Student: The target is UPF0102 protein FB556_1095 from Micrococcaceae, with this sequence: MTIKPSQHDHTALGRHGEELAAEALAGAGYQILEHNWLASTGEVDVIAYHRHQLVAIEVKTRLGTDFGDPLLSVNALQLRRVQRGLLDYKQAVYPKYAHTSMRVDIVGILVDPNGEITAELLQDVS

The starting design is a 64-residue minibinder: MARYKISKEKRDRILSKIAELFEEALKNGNYEELLKISDGMTLPEMIAYMEEFIKNYREAKRRQ

Folding the sequences together gives this model.
């Protein structure tokens, strides 16, 4: 029986995954604005500006040998919470991004047993 | 979809911390947090994964 979770756990490996994701995002040209920003609907892992959009990024860390199943999929309820969190951020910093469109991205961090760590970026999953 | 490799320096630091986490989990028998991120691994599969990781990490360190 699989217990649906403590999706709010700040495991040490999850924190390392978020650090790696931030490096990958910066290397891909994202301007990081916030880490672990607390919206009314829960935390948003990363908020960034990229290609003229305000972006919420959710980070998923997995152990395995490939990304296999859609590591990067987000269920509809989680997507709505993240989208609302990004809207809350946009209002909190008004007027700075008043005319900027929004999107949600996912970073998957895969750790394999040979010690290779890869980041996979899936843009605009909304 | 794009794949991005992490810098060698950051990778090496994080691998060291992961090895410490896995060694502690195997010593203590405390696997609950790691199973949350394994996406369907059974406990025996997780233990094998951690043991293989630690073995490979130690071998890589000796060759440096």
């Amino acid at each position: 029986m699989t217990i649906k979770p403590s999706q709010h756990d700040h495991t040490a490996l999850g924190r390392h995954g978020e650090e790696l994701a931030a490096e990958a995002l910066a290397g891909a040209g994202y301007q990081i604005l916030e880490h672990n920003w607390l919206a009314s609907t829960g935390e948003v892992d990363v908020i960034a500006y990229h290609r003229h959009q305000l972006v919420a990024i959710e980070v998923k860390t997995r152990l395995g040998t490939d990304f296999g199943d859609p590591l990067l999929s987000v269920n509809a309820l989680q997507l709505r919470r993240v989208q609302r969190g990004l809207l809350d951020y946009k209002q909190a910093v008004y007027p700075k991004y008043a005319h900027t469109s929004m999107r949600v991205d996912i970073v998957g961090i895969l750790v394999d047993p040979n010690g290779e760590i890869t980041a996979e970026l899936l843009q605009d999953v909304s | 979809m794009a794949r991005y490799k992490i810098s060698k320096e950051k990778r090496d630091r994080i691998l060291s911390k992961i090895a410490e986490l896995f060694e502690e989990a195997l010593k203590n028998g405390n696997y609950e947090e790691l199973l949350k991120i394994s996406d369907g691994m059974t406990l025996p599969e997780m233990i094998a994964y951690m043991e293989e990781f630690i073995k490979n990490y130690r071998e890589a360190k000796r060759r440096q």

How does it sit on the target?

Tutor: All the structures and binding outcomes here are computed, not measured. The binder's opening loop makes backbone hydrogen bonds to target Ala119 and Leu121. Its first helix lies along target Leu13, His16, Glu19, Leu20 and Glu23, its second meets target Thr11 and Leu63, and its third covers the target loop around Pro113. Each step is compared with the parent sequence, the best design so far.

Student: Would phenylalanine in place of both Ile14 and Leu15 make a stronger or a weaker candidate?

Tutor: Neither; predicted binding seems equivalent, so the parent stays. Binder Phe14 keeps target His16 and Leu20 and also reaches Leu13, Val111 and Ile117, while binder Phe15 trades target Ile117 for Asn114. The wider coverage brings no net gain.

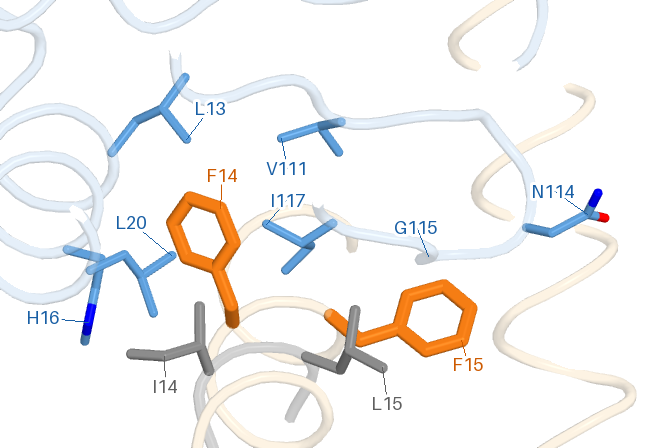
Phenylalanine in place of Ile14 and Leu15 near target His16, Leu20 and Ile117, with old side chains gray, new ones orange and target residues blue. Here and below, any dashes link polar atoms that lie close in one sampled model; only those that persist from model to model count as bonds in the text.

Student: With asparagine in place of Lys10 and aspartate in place of Ile37, does the variant retain, exceed or fall short of the parent's binding?

Tutor: It is predicted to exceed it by far, and becomes the parent sequence. Binder Asn10 swaps salt bridges with target Glu19 and Glu23 for a hydrogen bond to Glu23. In the second helix, Asp37 keeps the backbone bond to target Leu63 and adds a hydrogen bond to target Thr11. Either substitution, or both, could be responsible.

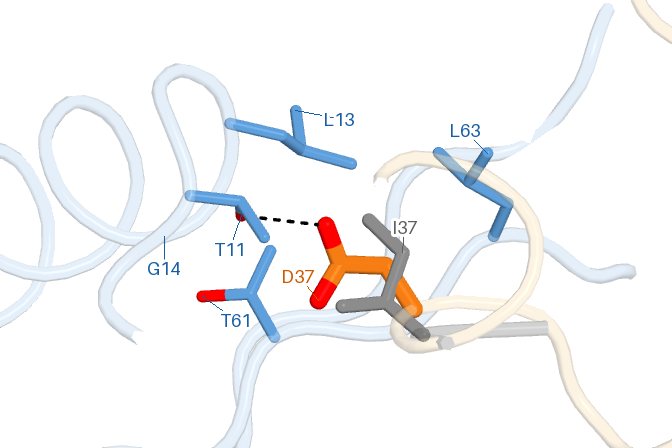
Aspartate in place of Ile37, near target Thr11, Leu13 and Leu63.

Student: True or false: alanine in place of Leu15, with serine in place of Glu52, strengthens binding.

Tutor: False; modelled binding weakens. Binder Leu15 rests against target Gly115 and Ile117, whereas alanine only grazes Ile117. In the third helix, Ser52 bonds to the backbone of target Pro113. The lost leucine packing is a plausible cause, though it is not isolated.

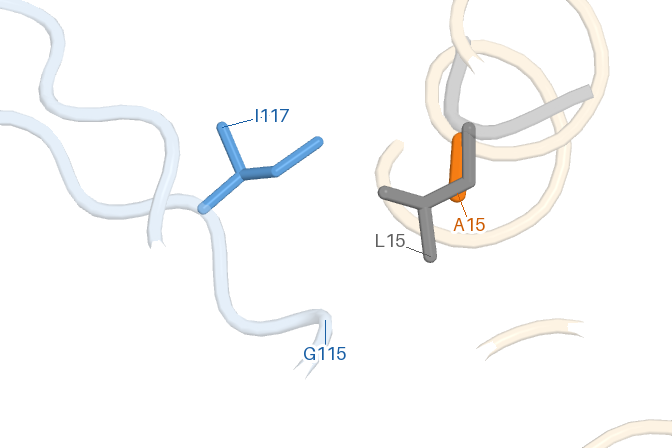
Alanine in place of Leu15, near target Gly115 and Ile117.

Student: Could tyrosine in place of Lys5, with valine in place of Phe53, weaken the interaction?

Tutor: Yes, a large loss is predicted. Binder Lys5 only brushes target Glu23, and tyrosine finds no lasting partner. Binder Val53 still meets target Pro113, while binder Tyr4 loses target Ala24. These contacts hardly explain so large a drop.

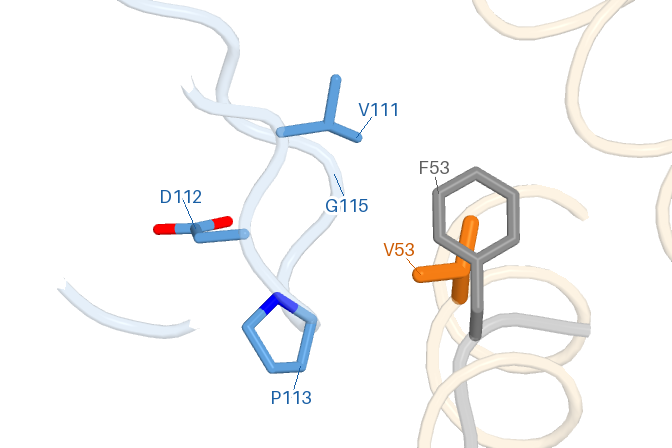
Valine in place of Phe53, near target Val111 and Pro113.

Student: Is threonine in place of Asn10 expected to increase affinity?

Tutor: No; no change is expected, and asparagine stays. Both small polar side chains touch target Glu23 and hydrogen-bond to it.

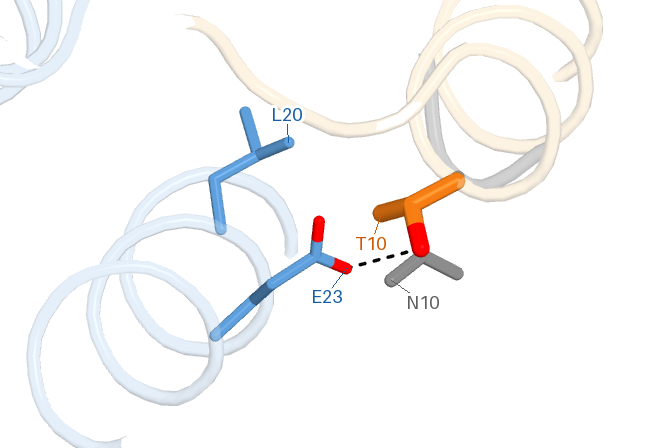
Threonine in place of Asn10, near target Leu20 and Glu23.

Student: Would leucine in place of Tyr4 make a stronger or a weaker candidate?

Tutor: Stronger, by prediction, and it is carried forward. In the opening loop, tyrosine lies against target Ala24, Ala28 and Leu121. Leucine gives up Ala28 but adds target Leu25, Val107 and Ala119, keeping the backbone bond to Ala119. A branched aliphatic side chain probably fits this hydrophobic pocket better than a flat ring.

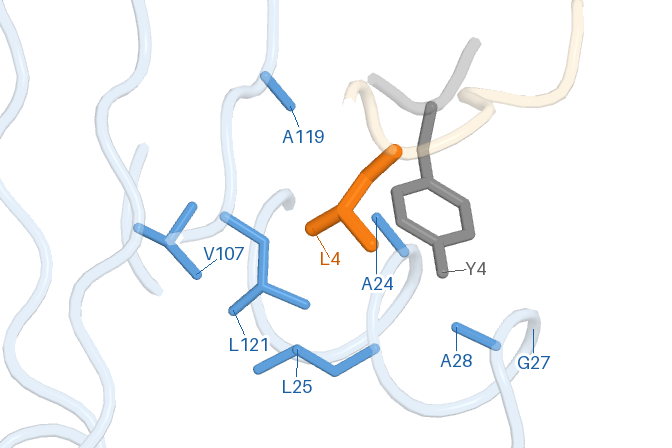
Leucine in place of Tyr4, near target Ala24, Leu25, Val107 and Leu121.

Student: With phenylalanine in place of Glu33 and methionine in place of Phe53, does binding match, exceed or fall short of the parent's?

Tutor: It is predicted to fall short. Binder Glu33 touches target Thr11 and bonds to the backbone of Ala12; phenylalanine cannot make that bond and only skims target Asp9 and His10. Binder Met53 keeps target Pro113 but loses Val111. Either loss could matter.

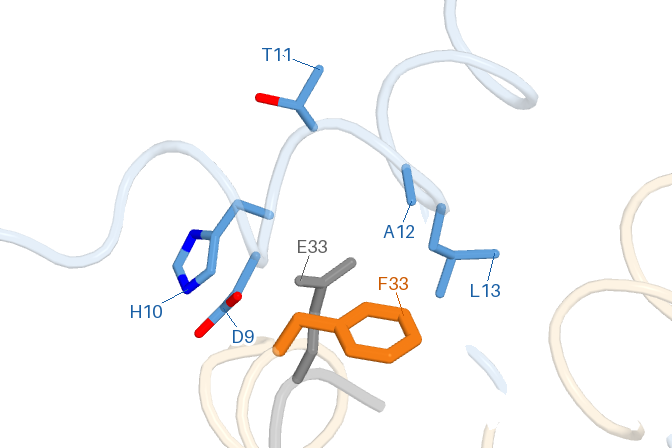
Phenylalanine in place of Glu33, near target Asp9, His10, Thr11 and Ala12.

Student: True or false: isoleucine in place of Phe22, with proline in place of Glu52, strengthens binding.

Tutor: False; computed binding is essentially unchanged, so neither is kept. Binder Ile22 loses the ring's contact with target Leu63, and binder Pro52 still meets target Pro113. Proline often strains a helix, but seems tolerated here.

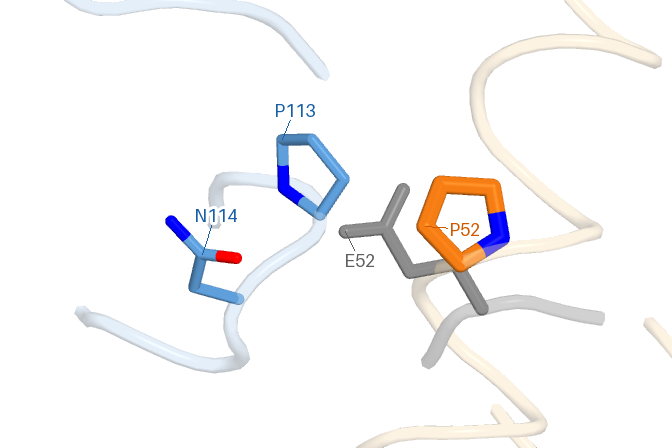
Proline in place of Glu52, near target Pro113 and Asn114.

Student: Could tryptophan in place of Tyr49, with histidine in place of Asn56, weaken the interaction?

Tutor: Unlikely; it is predicted to stay similar, and the parent stands. These third-helix positions lose hydrogen bonds to target Val111, Pro113 and Asn114. However, tryptophan still covers target Leu63 and Pro113, and histidine leans on Asn114, which may be enough.

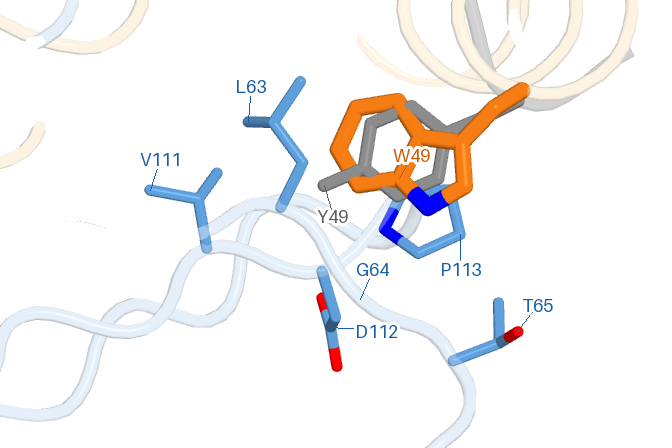
Tryptophan in place of Tyr49, near target Leu63, Val111 and Pro113.

Student: Is proline in place of Leu15, with arginine in place of Lys17, expected to increase affinity?

Tutor: No; a large decrease is expected. Binder Arg17 keeps target His16 and gains a salt bridge to Glu19, but binder Pro15 and Arg11 both lose target Gly115. Lacking a backbone amide hydrogen, proline may distort the first helix, though its effect is not isolated.

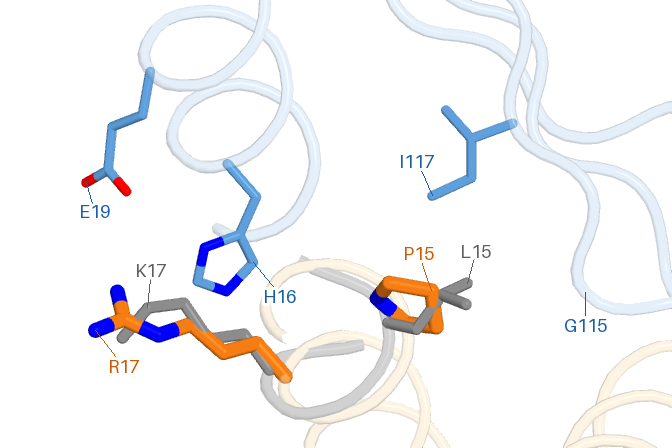
Proline in place of Leu15 and arginine in place of Lys17, near target His16, Glu19, Gly115 and Ile117.

Student: Would serine in place of Glu52, by itself, make a stronger or a weaker candidate?

Tutor: Neither; it is modelled as equivalent, so glutamate stays. Serine replaces simple contact with target Pro113 by a bond to its backbone, while contacts elsewhere come and go. This points to binder Ala15 as the liability in the earlier pairing, although the parent differs.

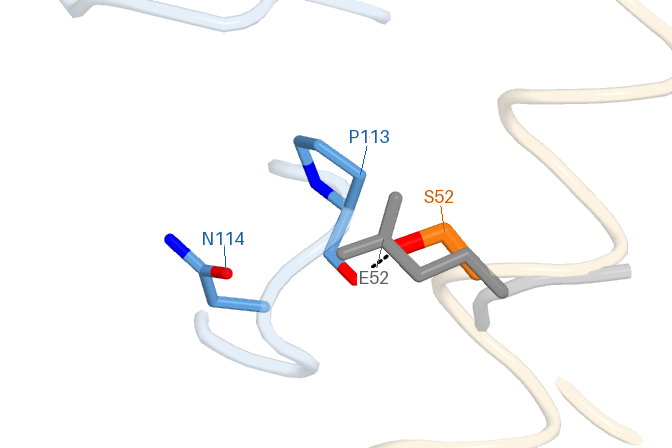
Serine in place of Glu52, near target Pro113 and Asn114.

Student: Does the variant with leucine in place of Arg3 retain, exceed or fall short of the parent's binding?

Tutor: It is predicted to retain it, and is not adopted. Leucine stays against target Glu120 but loses the salt bridge there and the contact with target Thr118. That charge pair appears dispensable, perhaps because water competes for it.

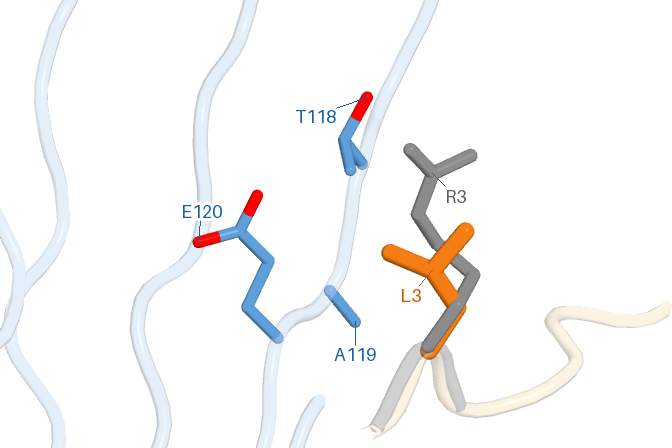
Leucine in place of Arg3, near target Thr118 and Glu120.

Student: True or false: isoleucine in place of Ala2, with tryptophan in place of Glu52, strengthens binding.

Tutor: False; predicted binding is about the same, leaving the parent in place. Binder Ile2 keeps the backbone bond to target Leu121 and adds packing there and at Gln123. Binder Trp52 keeps target Pro113 and bonds to Asn114. The extra bulk fits without evident benefit.

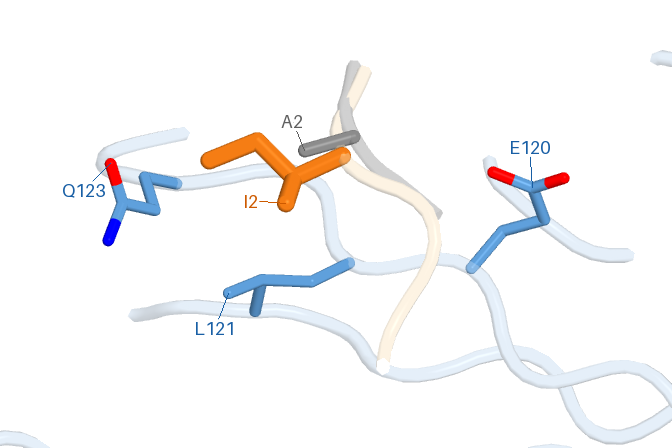
Isoleucine in place of Ala2, near target Leu121 and Gln123.

Student: Could phenylalanine in place of both Ile6 and Asp37 weaken the interaction?

Tutor: Unlikely; similar binding is expected, and the parent stays. In the opening loop, Phe6 exchanges target Thr118 for Ala24. Binder Phe37 loses the hydrogen bond to target Thr11 but lies against Leu13, Gly14, Thr61 and Leu63, with its backbone bond intact. New packing may offset the lost polar contact.

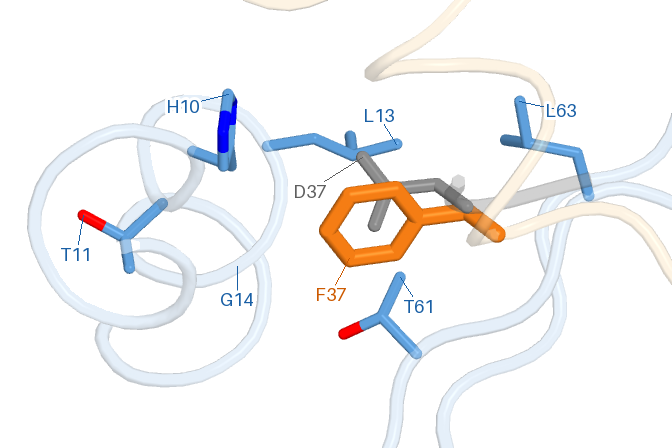
Phenylalanine in place of Asp37, near target Thr11, Leu13, Thr61 and Leu63.

Student: Is threonine in place of Arg11, with glutamine in place of Leu15, expected to increase affinity?

Tutor: No; no change is expected, and neither is kept. Binder Thr11 loses arginine's bond to the backbone of target Gly115, but binder Gln15 makes one there instead of leucine's packing. That may compensate, so position 15 need not be hydrophobic.

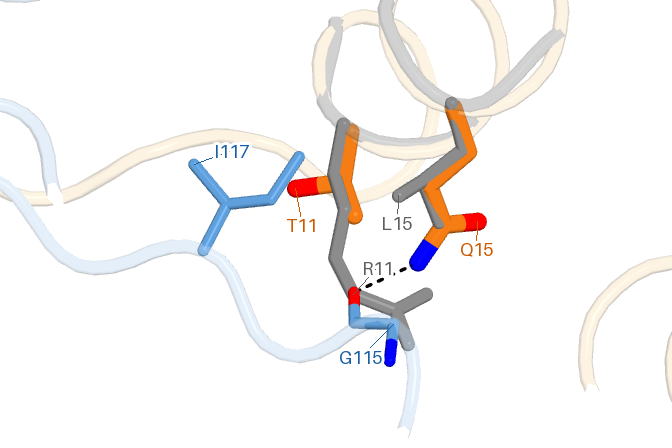
Threonine in place of Arg11 and glutamine in place of Leu15, near target Gly115 and Ile117.

Student: Would serine in place of Leu4, with alanine in place of Ser38, make a stronger or a weaker candidate?

Tutor: Far weaker, by prediction. Binder Ser4 keeps the backbone bond to target Ala119, but of the pocket's side chains it reaches only Ala24. Binder position 38, in a loop, scarcely meets target Leu63 either way, so the emptied pocket is the likelier cause.

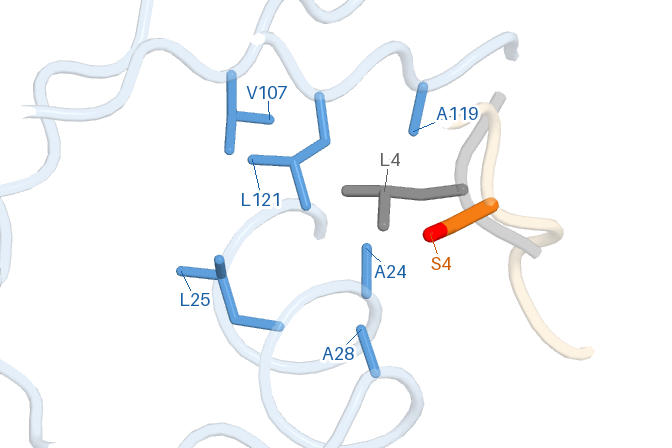
Serine in place of Leu4, near target Ala24, Leu25, Val107 and Leu121.

Student: With tyrosine in place of Arg13 and glutamine in place of Asp37, does binding match, exceed or fall short of the parent's?

Tutor: Modelled binding matches it, so the parent stands. Binder Tyr13 gives up a salt bridge to target Glu23, while binder Gln37 reproduces aspartate's bonds to target Thr11 and Leu63. Neither charge appears essential.

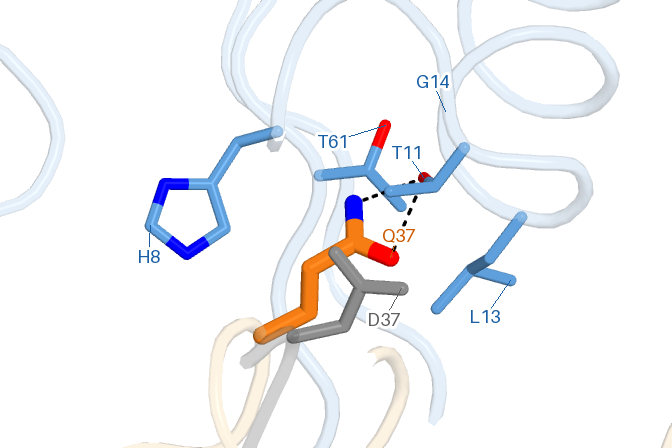
Glutamine in place of Asp37, near target Thr11 and Leu13.

Student: True or false: threonine in place of Asn10, together with serine in place of Glu52, strengthens binding.

Tutor: True, predicted binding improves, and both enter the parent sequence. Binder Thr10 keeps the bond to target Glu23 and now touches Leu20, while binder Ser52 bonds to the backbone of target Pro113. Each is neutral alone, threonine on an earlier parent, so small benefits may be adding up.

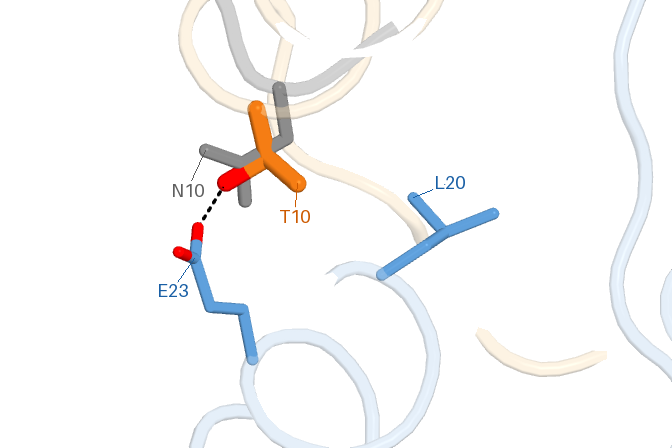
Threonine in place of Asn10, beside target Leu20 and Glu23.

Student: Could asparagine in place of Ile14 weaken the interaction?

Tutor: Yes, it is predicted to weaken it greatly. Isoleucine sits against target Glu19 and Leu20, and asparagine keeps only Leu20. Binder Thr10 also loses target Leu20, and binder Arg13 its salt bridge to target Glu19. Since phenylalanine is tolerated in an earlier pair, this position probably needs a hydrophobic side chain.

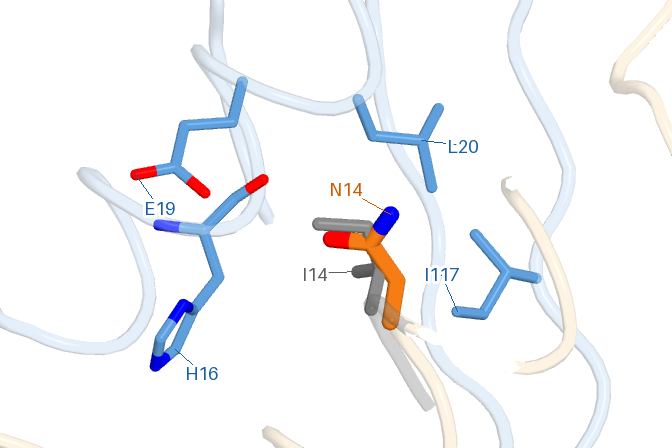
Asparagine in place of Ile14, near target Glu19 and Leu20.

Student: Which design comes out best overall?

Tutor: The one with leucine in place of Tyr4, threonine in place of Lys10, aspartate in place of Ile37 and serine in place of Glu52, predicted to bind far better than the start: MARLKISKETRDRILSKIAELFEEALKNGNYEELLKDSDGMTLPEMIAYMESFIKNYREAKRRQ

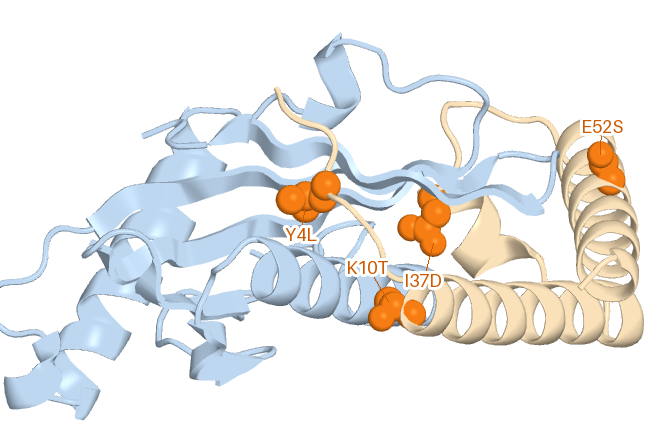
The final complex, with the target pale blue, the binder pale orange and side chains that differ from the start as orange spheres.

Student: What does this target want from a binder?

Tutor: The predictions favor leucine at binder position 4, filling the pocket around target Leu25, Val107 and Leu121, and a hydrophobic residue at 14 against target Leu20. They favor small hydrogen-bonding side chains together at binder positions 10 and 52, facing target Glu23 and Pro113. Binder position 37 keeps its backbone bond to target Leu63 throughout; aspartate serves well, with glutamine and phenylalanine tolerated in paired substitutions.

They disfavor a small polar residue at binder position 14 and probably at 4. Less certainly, because the evidence comes from pairs, they argue against alanine or proline at binder position 15 and against replacing binder Phe53 or Glu33. Extra bulk or salt bridges are no guarantee of better predicted binding.